# Mutating a minibinder against an M48 family peptidase

The target is an M48 family peptidase from a Bacteroidota bacterium.

Target sequence: MESEKIILNGIGEVQICRSAKARNISIRIAPFKGIKVTLPRHASLKEAEDFLEEKKKWILKNLAQIRKYEARHRLIDETTPVSTHHHTLKILFEKRDNIGVIVTPLTLYIRFPEGTDLRTPRMQKIIHQALEHTLKLEAEAYLPQRLHELALQHGFSYRKVSLRNSKTRWGSCSPDNSINLSIHLMRLPNDLIDYVLLHELVHTVHKNHGKRFWQALEKIITDVKERRKRIRAYSIGMY

Starting minibinder: MIHRFPFPVEGDPEYDALVEEAERLLEEFAKKREAEGGEDVELSDEETEAYILAPYLLGDNAENSPFSIQRR

This is the structural model for those sequences.
């Protein structure tokens, strides 16, 4: 199946794919894949361009919704600035047949074969797994020790701490005062990490988010409302 | 929101479930489009979020999605 890319004024880049199975010219827009036109065997490029122009309003409306989604779910490529607490992501393209992952003290390197399309689900999963491995190493070295320090400083006790690759919660405290922390905390600045740790420590005494919980937290953090607002700007597992 | 991960891939424990969900969502949309008599069905922000991943997951099989249109 042959494909080519064209650029149309007011629309932008469009991929044209000829298909022997297609009976109609069709336009499809997908997140991270852009605009694709499927062109029947007997249809001309001119007919595709005419249809694109005819449906320009529909295209721009839906593309705006797609771009809004893409902004919330950004793909990671070699130009995407990604940092963890101690590492910076660096993606390189090299003459090689495999994907190399190396964690140095300050840099996570991911080395891809030249020409690799990073926008595919497979490549994004590899990038995310490399980042998660790095986050786990950082979390293991920092979070249990920091939690203990804060607990001593503020007079809290807990049964145990466990690290999870959770993408739904930054932390949790069980009824028996076992604390679970997400390795993704290592994406946050120090004061937001401390906020989550102290939030879970207060749960060892106040099990719900009632008045006494917030009063206790506000006694140890002067800017609770501001930190709550800031942490909402982070989505767990999104870089 | 029902989905929380950025990008499912074949081989993940939940991939098949997500493909099945995307297929069900497109069937629901096709019924909605048919009931409303046309190709220009307005979607809420919540409906947009539900349907937007289907063309990514299903590719060419997403011809009935709200983000696909054909010349008749």
């Amino acid at each position: 199946m042959e494909s080519e890319k064209i650029i149309l004024n007011g629309i932008g880049e469009v991929q044209i794919c000829r298909s022997a199975k297609a009976r109609n010219i069709s336009i499809r827009i997908a997140p991270f894949k852009g605009i694709k036109v499927t062109l029947p065997r007997h249809a001309s490029l001119k007919e595709a361009e005419d249809f694109l122009e005819e449906k320009k309003k529909w295209i721009l409306k839906n593309l705006a919704q797609i771009r809004k989604y893409e902004a919330r779910h950004r793909l990671i490529d070699e130009t995407t600035p990604v940092s963890t607490h101690h590492h910076t992501l660096k993606i390189l393209f090299e003459k090689r047949d495999n994907i190399g992952v190396i964690v140095t003290p300050l840099t996570l390197y991911i080395r891809f074969p030249e020409g690799t399309d990073l926008r595919t689900p497979r490549m994004q999963k590899i990038i995310h797994q490399a980042l998660e491995h790095t986050l786990k190493l950082e979390a293991e070295a920092y979070l249990p020790q920091r939690l203990h320090e804060l607990a001593l400083q503020h007079g809290f006790s807990y049964r145990k701490v466990s690290l999870r690759n959770s993408k739904t919660r930054w932390g949790s405290c069980s009824p028996d005062n076992s604390i679970n922390l997400s390795i993704h905390l290592m994406r946050l600045p120090n004061d937001l990490i401390d906020y989550v740790l102290l939030h879970e420590l207060v749960h060892t005494v106040h099990k719900n988010h009632g008045k006494r919980f917030w009063q206790a937290l506000e006694k140890i953090i002067t800017d609770v409302k501001e930190r709550r607002k800031r942490i909402r700007a982070y989505s767990i597992g999104m870089y | 929101m029902i989905h929380r991960f950025p990008f499912p891939v074949e081989g993940d424990p939940e991939y098949d479930a997500l493909v099945e969900e995307a297929e069900r969502l497109l069937e629901e949309f096709a019924k909605k489009r048919e009931a409303e008599g046309g190709e220009d069905v307005e979607l809420s922000d919540e409906e947009t979020e539900a349907y937007i991943l289907a063309p990514y997951l299903l590719g060419d099989n997403a011809e009935n999605s709200p983000f696909s249109i054909q010349r008749r």

All structures and binding outcomes here are computer predictions, not measurements.

## 1. I52F/Q70L

The binder mutations I52F/Q70L are computed to be unfavorable. In the starting design, I52 on helix 2 nestles against the target's P31, I66 and Y69, while Q70 on strand 2 hydrogen-bonds to target N24. Phenylalanine may crowd the first site, and leucine cannot make the hydrogen bond. The variant has no reliable pose, so either could be responsible. The starting design remains the running best.

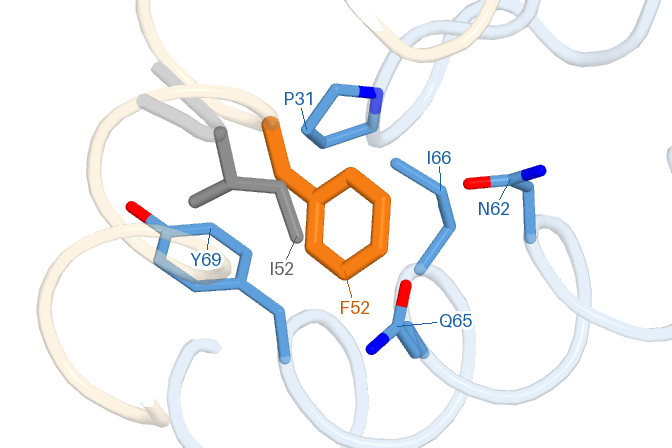
I52F laid onto the earlier pose near target P31, I66 and Y69, with the old side chain gray, the new one orange and target residues blue. Here and below, any dashes link polar atoms that lie close in one sampled model; only those that persist from model to model count as bonds in the text.

## 2. S68D/Q70E

With S68D/Q70E, predicted affinity is essentially unchanged. On binder strand 2, S68 only grazes the target, whereas D68 forms a salt bridge with target R28. E70 retains the hydrogen bond to target N24 and also lies against S26. The new charge pair may only repay the cost of stripping water from it. Neither mutation is kept.

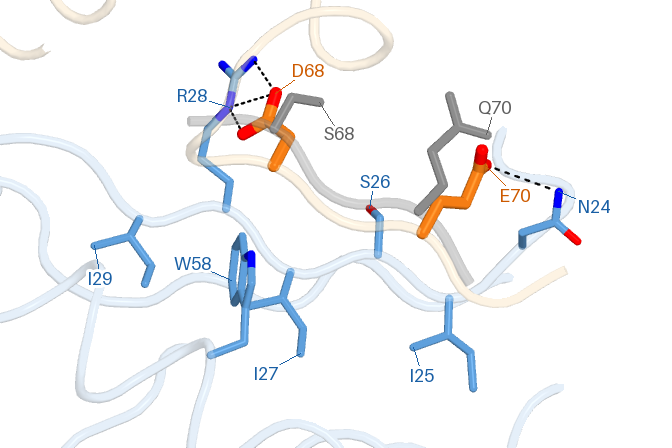
Q70E and S68D beside target N24, S26 and R28.

## 3. T48I/Q70F

T48I/Q70F is predicted to bind about as well as the running best. On binder helix 2, I48 trades threonine's hydrogen bond to target Q65 for packing on Y69. F70 likewise trades the bond to target N24 for contact with S26. The pose shifts, bringing binder F7 onto target I99 and M123 but breaking salt bridges to target K55 and K68. Both hydrogen bonds appear replaceable, and the variant is set aside.

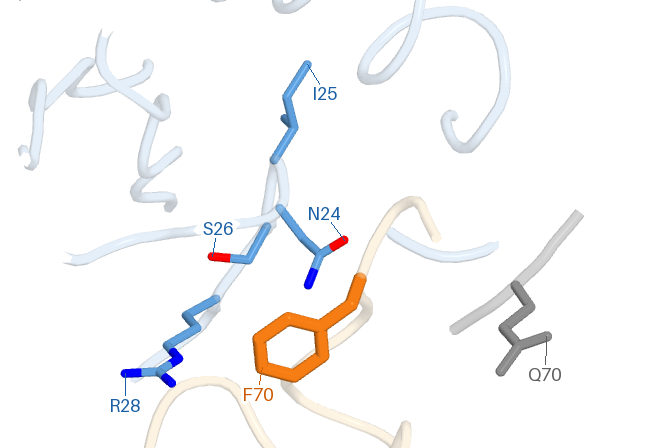
Q70F near target N24, S26 and R28.

## 4. E49Y/R72N

Predicted affinity is lower for E49Y/R72N. Binder E49, on helix 2, rests on target Y69 and forms a salt bridge with target R72, which a neutral tyrosine cannot preserve. The binder's own R72, its last residue, only brushes target N24. This makes E49Y the likelier cause, although no dependable pose emerges to check it. The pair is discarded.

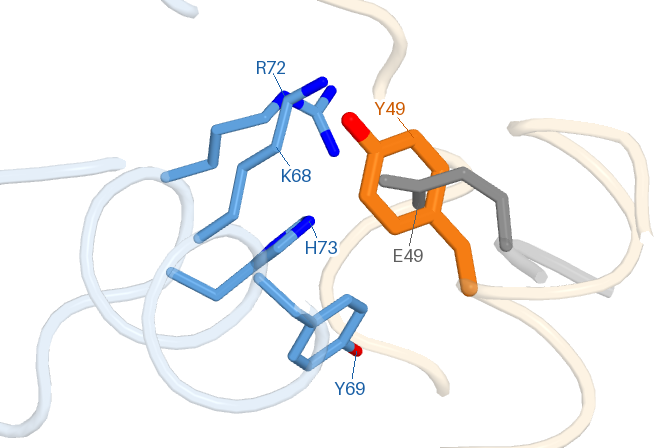
E49Y laid onto the earlier pose near target Y69, R72 and H73.

## 5. E49Y/I52L

E49Y/I52L, both on binder helix 2, is predicted to bind worse. The charge facing target R72 is again removed, and leucine changes the branching of the side chain that meets target P31, I66 and Y69. The complex cannot be modelled with confidence. E49Y recurs from the previous variant, so little can be concluded about leucine. The running best stands.

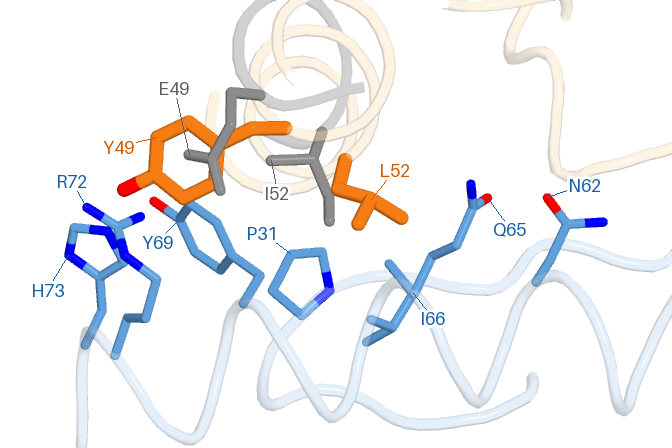
I52L and E49Y laid onto the earlier pose near target P31, I66, Y69 and R72.

## 6. E49K/P66G

The E49K/P66G variant is inferior by the score and gives no trustworthy pose. Lysine on binder helix 2 would put a positive charge beside target R72. Glycine may loosen the binder loop where P66 lightly touches target W58 and N62. Every replacement of E49 has accompanied a predicted loss, which suggests that its acid matters, though it is never mutated alone. Both mutations are dropped.

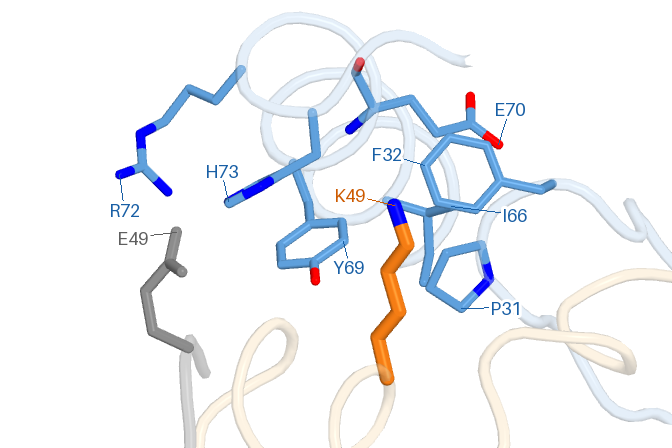
E49K laid onto the earlier pose near target Y69, E70 and R72.

## 7. F7K/L53F

F7K/L53F is computed to be neutral. F7, on binder strand 1, has no consistent partner, whereas K7 hydrogen-bonds to the backbone of target D97 and lies against N98. On helix 2, L53 skims target Y69, while the larger F53 reaches P121 and K125. Binder M1 also pairs its backbone with target V103. The contacts do not explain why these additions bring no gain, and the running best is retained.

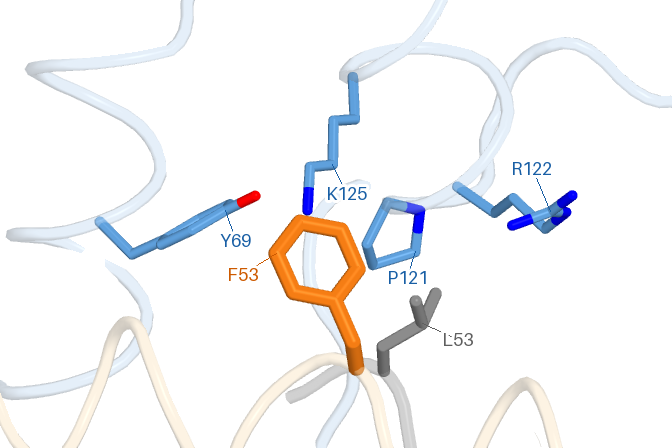
L53F near target Y69, P121, R122 and K125.

## 8. D12M/E42Q

Predicted affinity holds level with D12M/E42Q, both in binder loops. Neither residue at position 12 engages the target steadily. Q42 loses the salt bridge that E42 makes with target K61, suggesting that this pairing contributes little, as is common when water competes for the charges. The variant is not adopted.

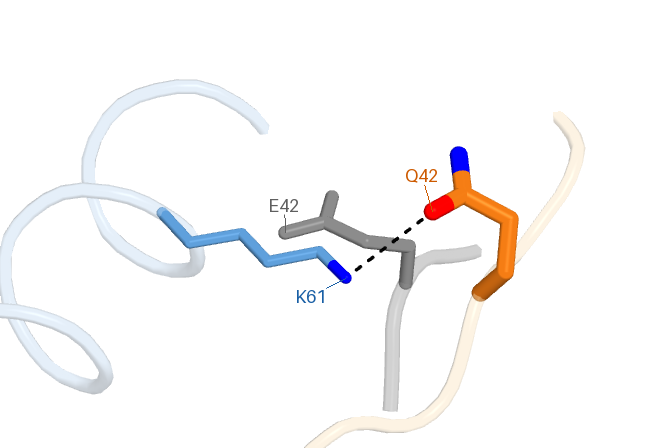
E42Q beside target K61.

## 9. D60E/I69V

D60E/I69V ties with the running best by the score. Binder loop position 60 makes no lasting contact with either acid. On strand 2, V69 preserves isoleucine's backbone hydrogen bond to target I27 and its packing on I27, K55 and W58. Both side chains are β-branched and suit a strand, which probably explains the tolerance. Nothing is carried forward.

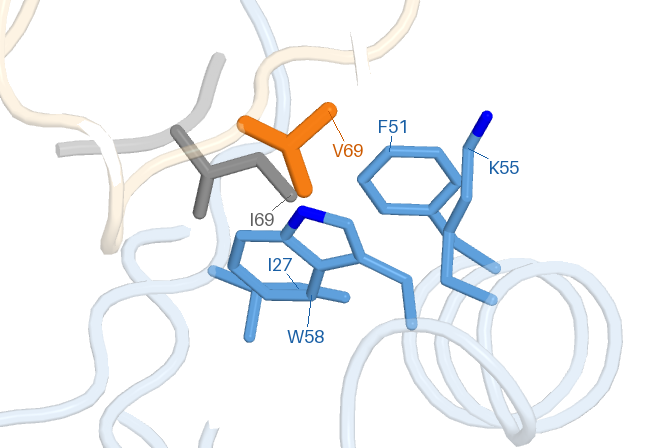
I69V against target I27, K55 and W58.

## 10. T48S/Y56F

For T48S/Y56F, both on binder helix 2, the computed effect is negligible. Serine keeps a hydroxyl for the hydrogen bond to target Q65, and phenylalanine keeps a ring against target P121. Binder R4 also picks up contact with target I102. The deleted methyl and hydroxyl groups seem dispensable in this pose, and the running best is unchanged.

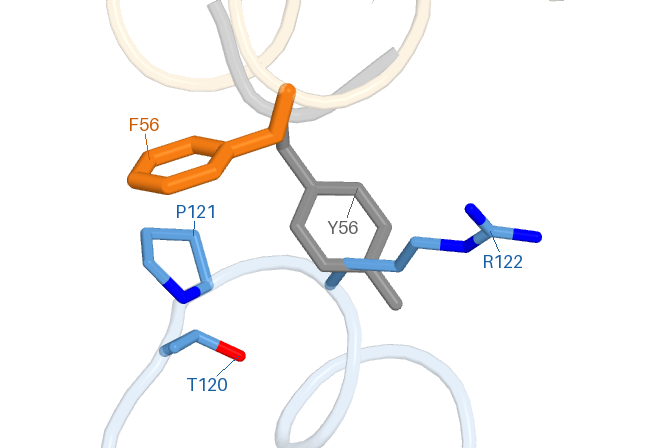
Y56F near target T120, P121 and R122.

## 11. D45E/R71A

D45E/R71A is predicted to bind much as before. On binder helix 2, E45 loses aspartate's salt bridge with target K68. Near the binder's C-terminus, A71 loses arginine's salt bridge with target E54, yet still bonds to the backbone of I25 and packs on I25 and F51. Position 71 therefore seems to depend more on its main chain than its charge. The mutations are left behind.

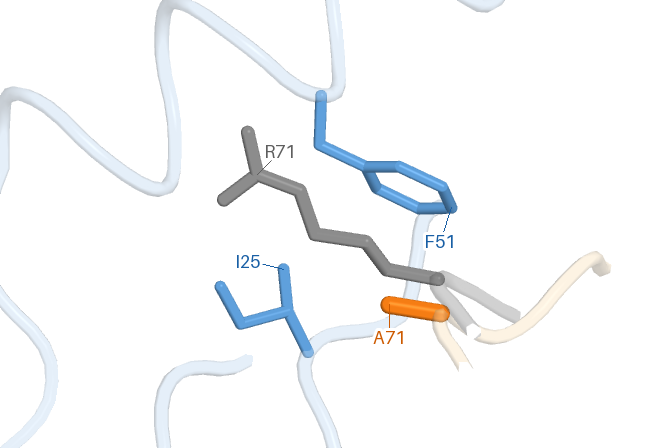
R71A beside target I25 and F51.

## 12. R4L/I69P

R4L/I69P is computed to be unfavorable, and its pose is uncertain. R4, on binder strand 1, has no stable contact to lose, but I69 pairs with the backbone of target I27 and packs on I27, K55 and W58. Proline lacks an amide hydrogen and fits poorly within a strand. Disrupted pairing is the likely cause, though R4L cannot be excluded. The starting design is still the running best.

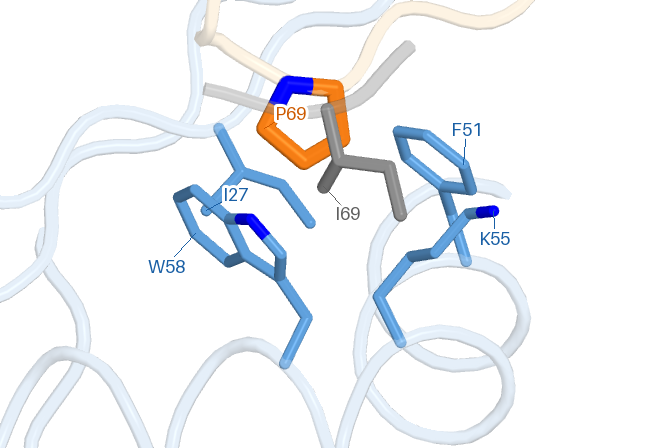
I69P near target I27, F51, K55 and W58.

## 13. R4Q/P6F

Predicted affinity is higher with R4Q/P6F. Neither original residue, both on binder strand 1, holds a steady contact. Now Q4 lies on target I102, and F6 covers N98 and G100, where the absence of a side chain leaves room for a ring. Neighboring binder F7 gains a backbone hydrogen bond to target I99 and packs on I99 and Q129.

Removing proline plausibly lets the strand pair with the target, and removing arginine may ease repulsion from target R96. The two effects are not separated. This variant becomes the running best.

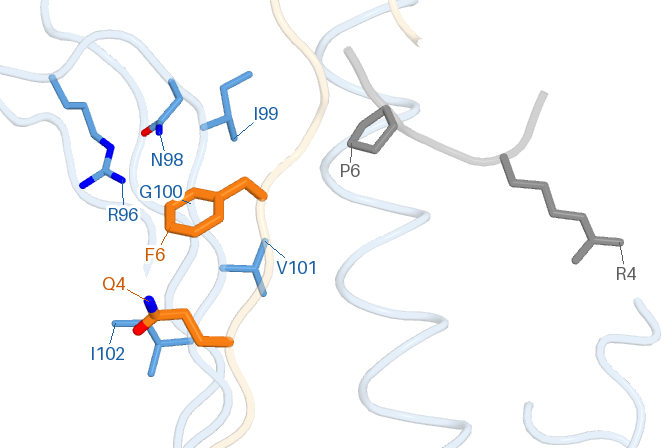
P6F and R4Q along target N98, I99, G100, V101 and I102.

## 14. F6A/I52V

Against the new running best, F6A/I52V is computed to make little difference. A6 gives up the ring's contacts with target N98 and G100. V52 loses target I66 but keeps P31, Y69 and P121, while its helix neighbors T48 and L53 gain contact with target Y69 and R122. Unless these changes compensate, the previous gain probably owes more to losing proline, or to R4Q, than to the ring. F6 and I52 are retained.

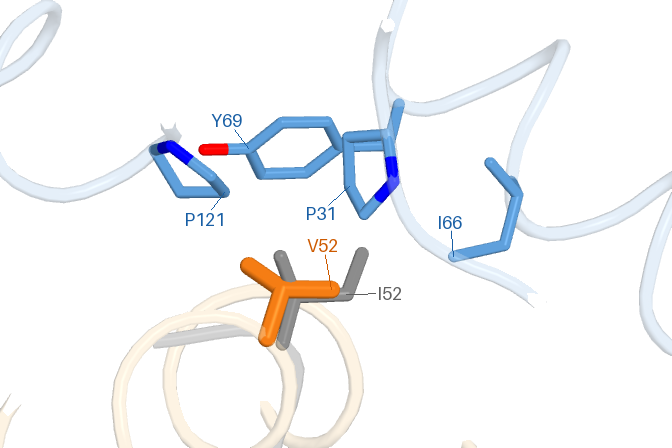
I52V among target P31, I66, Y69 and P121.

## 15. Y15F/P55S

The Y15F/P55S variant is predicted to bind far better. On binder helix 1, Y15 only skims target R122, whereas F15 settles against P121, R122 and K125. Without a hydroxyl, the ring may sit more easily on proline and the aliphatic stems of the basic residues. S55 makes only glancing contact with target P31, but replacing proline may relax helix 2.

Binder V9 now packs on target P113 and hydrogen-bonds through its backbone to R122, and binder D12 forms a salt bridge with K125. Salt bridges to target K55 and K68 disappear, as does binder F7's contact with A130. Neither mutation can be credited alone, and both are kept.

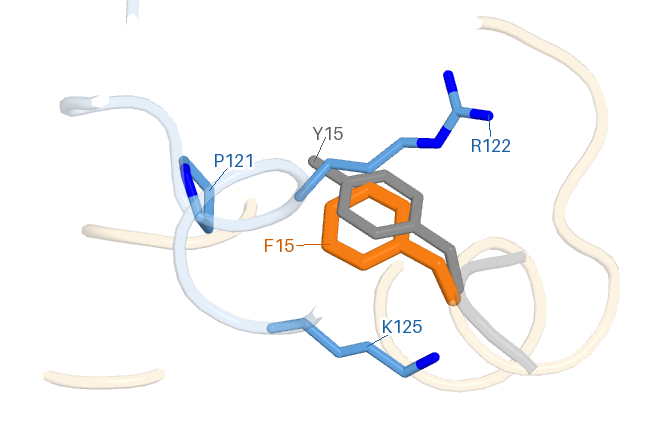
Y15F beside target P121, R122 and K125.

## What the target wants from a binder

The best design overall carries R4Q/P6F/Y15F/P55S. Its interface is modelled with confidence, and its predicted affinity is far higher than that of the start.

Final sequence: MIHQFFFPVEGDPEFDALVEEAERLLEEFAKKREAEGGEDVELSDEETEAYILASYLLGDNAENSPFSIQRR

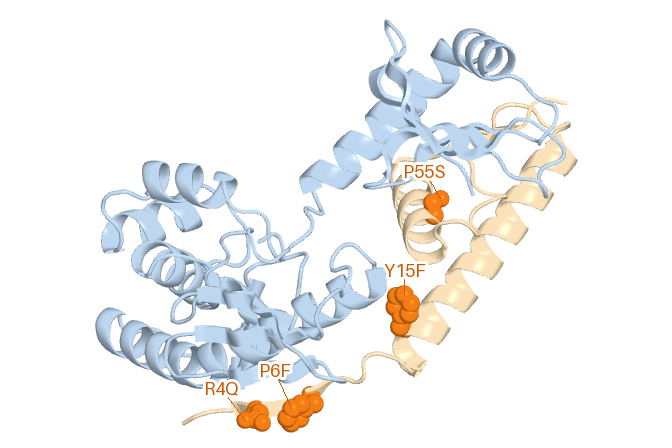
The whole final complex, with the target pale blue, the binder pale orange and side chains that differ from the start as orange spheres.

The predictions favor backbone pairing along two target strands. Binder H3, F5 and F7 pair with target V103, V101 and I99, with the rings of F5 and F7 packing on V101 and its surroundings. Binder F67, I69 and R71 pair with target I29, I27 and I25. Position 69 suits isoleucine or valine, while positions 6, 70 and 71 accept varied side chains.

Beyond the strands, the predictions favor phenylalanine at binder position 15, together with serine at 55. The phenylalanine meets target P121, R122 and K125, with the acidic binder residues D12 and E14 pairing with K125. Helix 2 suits isoleucine or valine at 52 against target P31 and Y69, an aromatic ring at 56 against P121, and glutamate at 49 facing target R72.

The changes to avoid, all inferred from paired mutations, are proline within the pairing strands, loss of the acid at 49 and possibly a bulky ring at 52. Salt bridges to target E54, K55 and K68, and that from binder E42 to K61, appear expendable.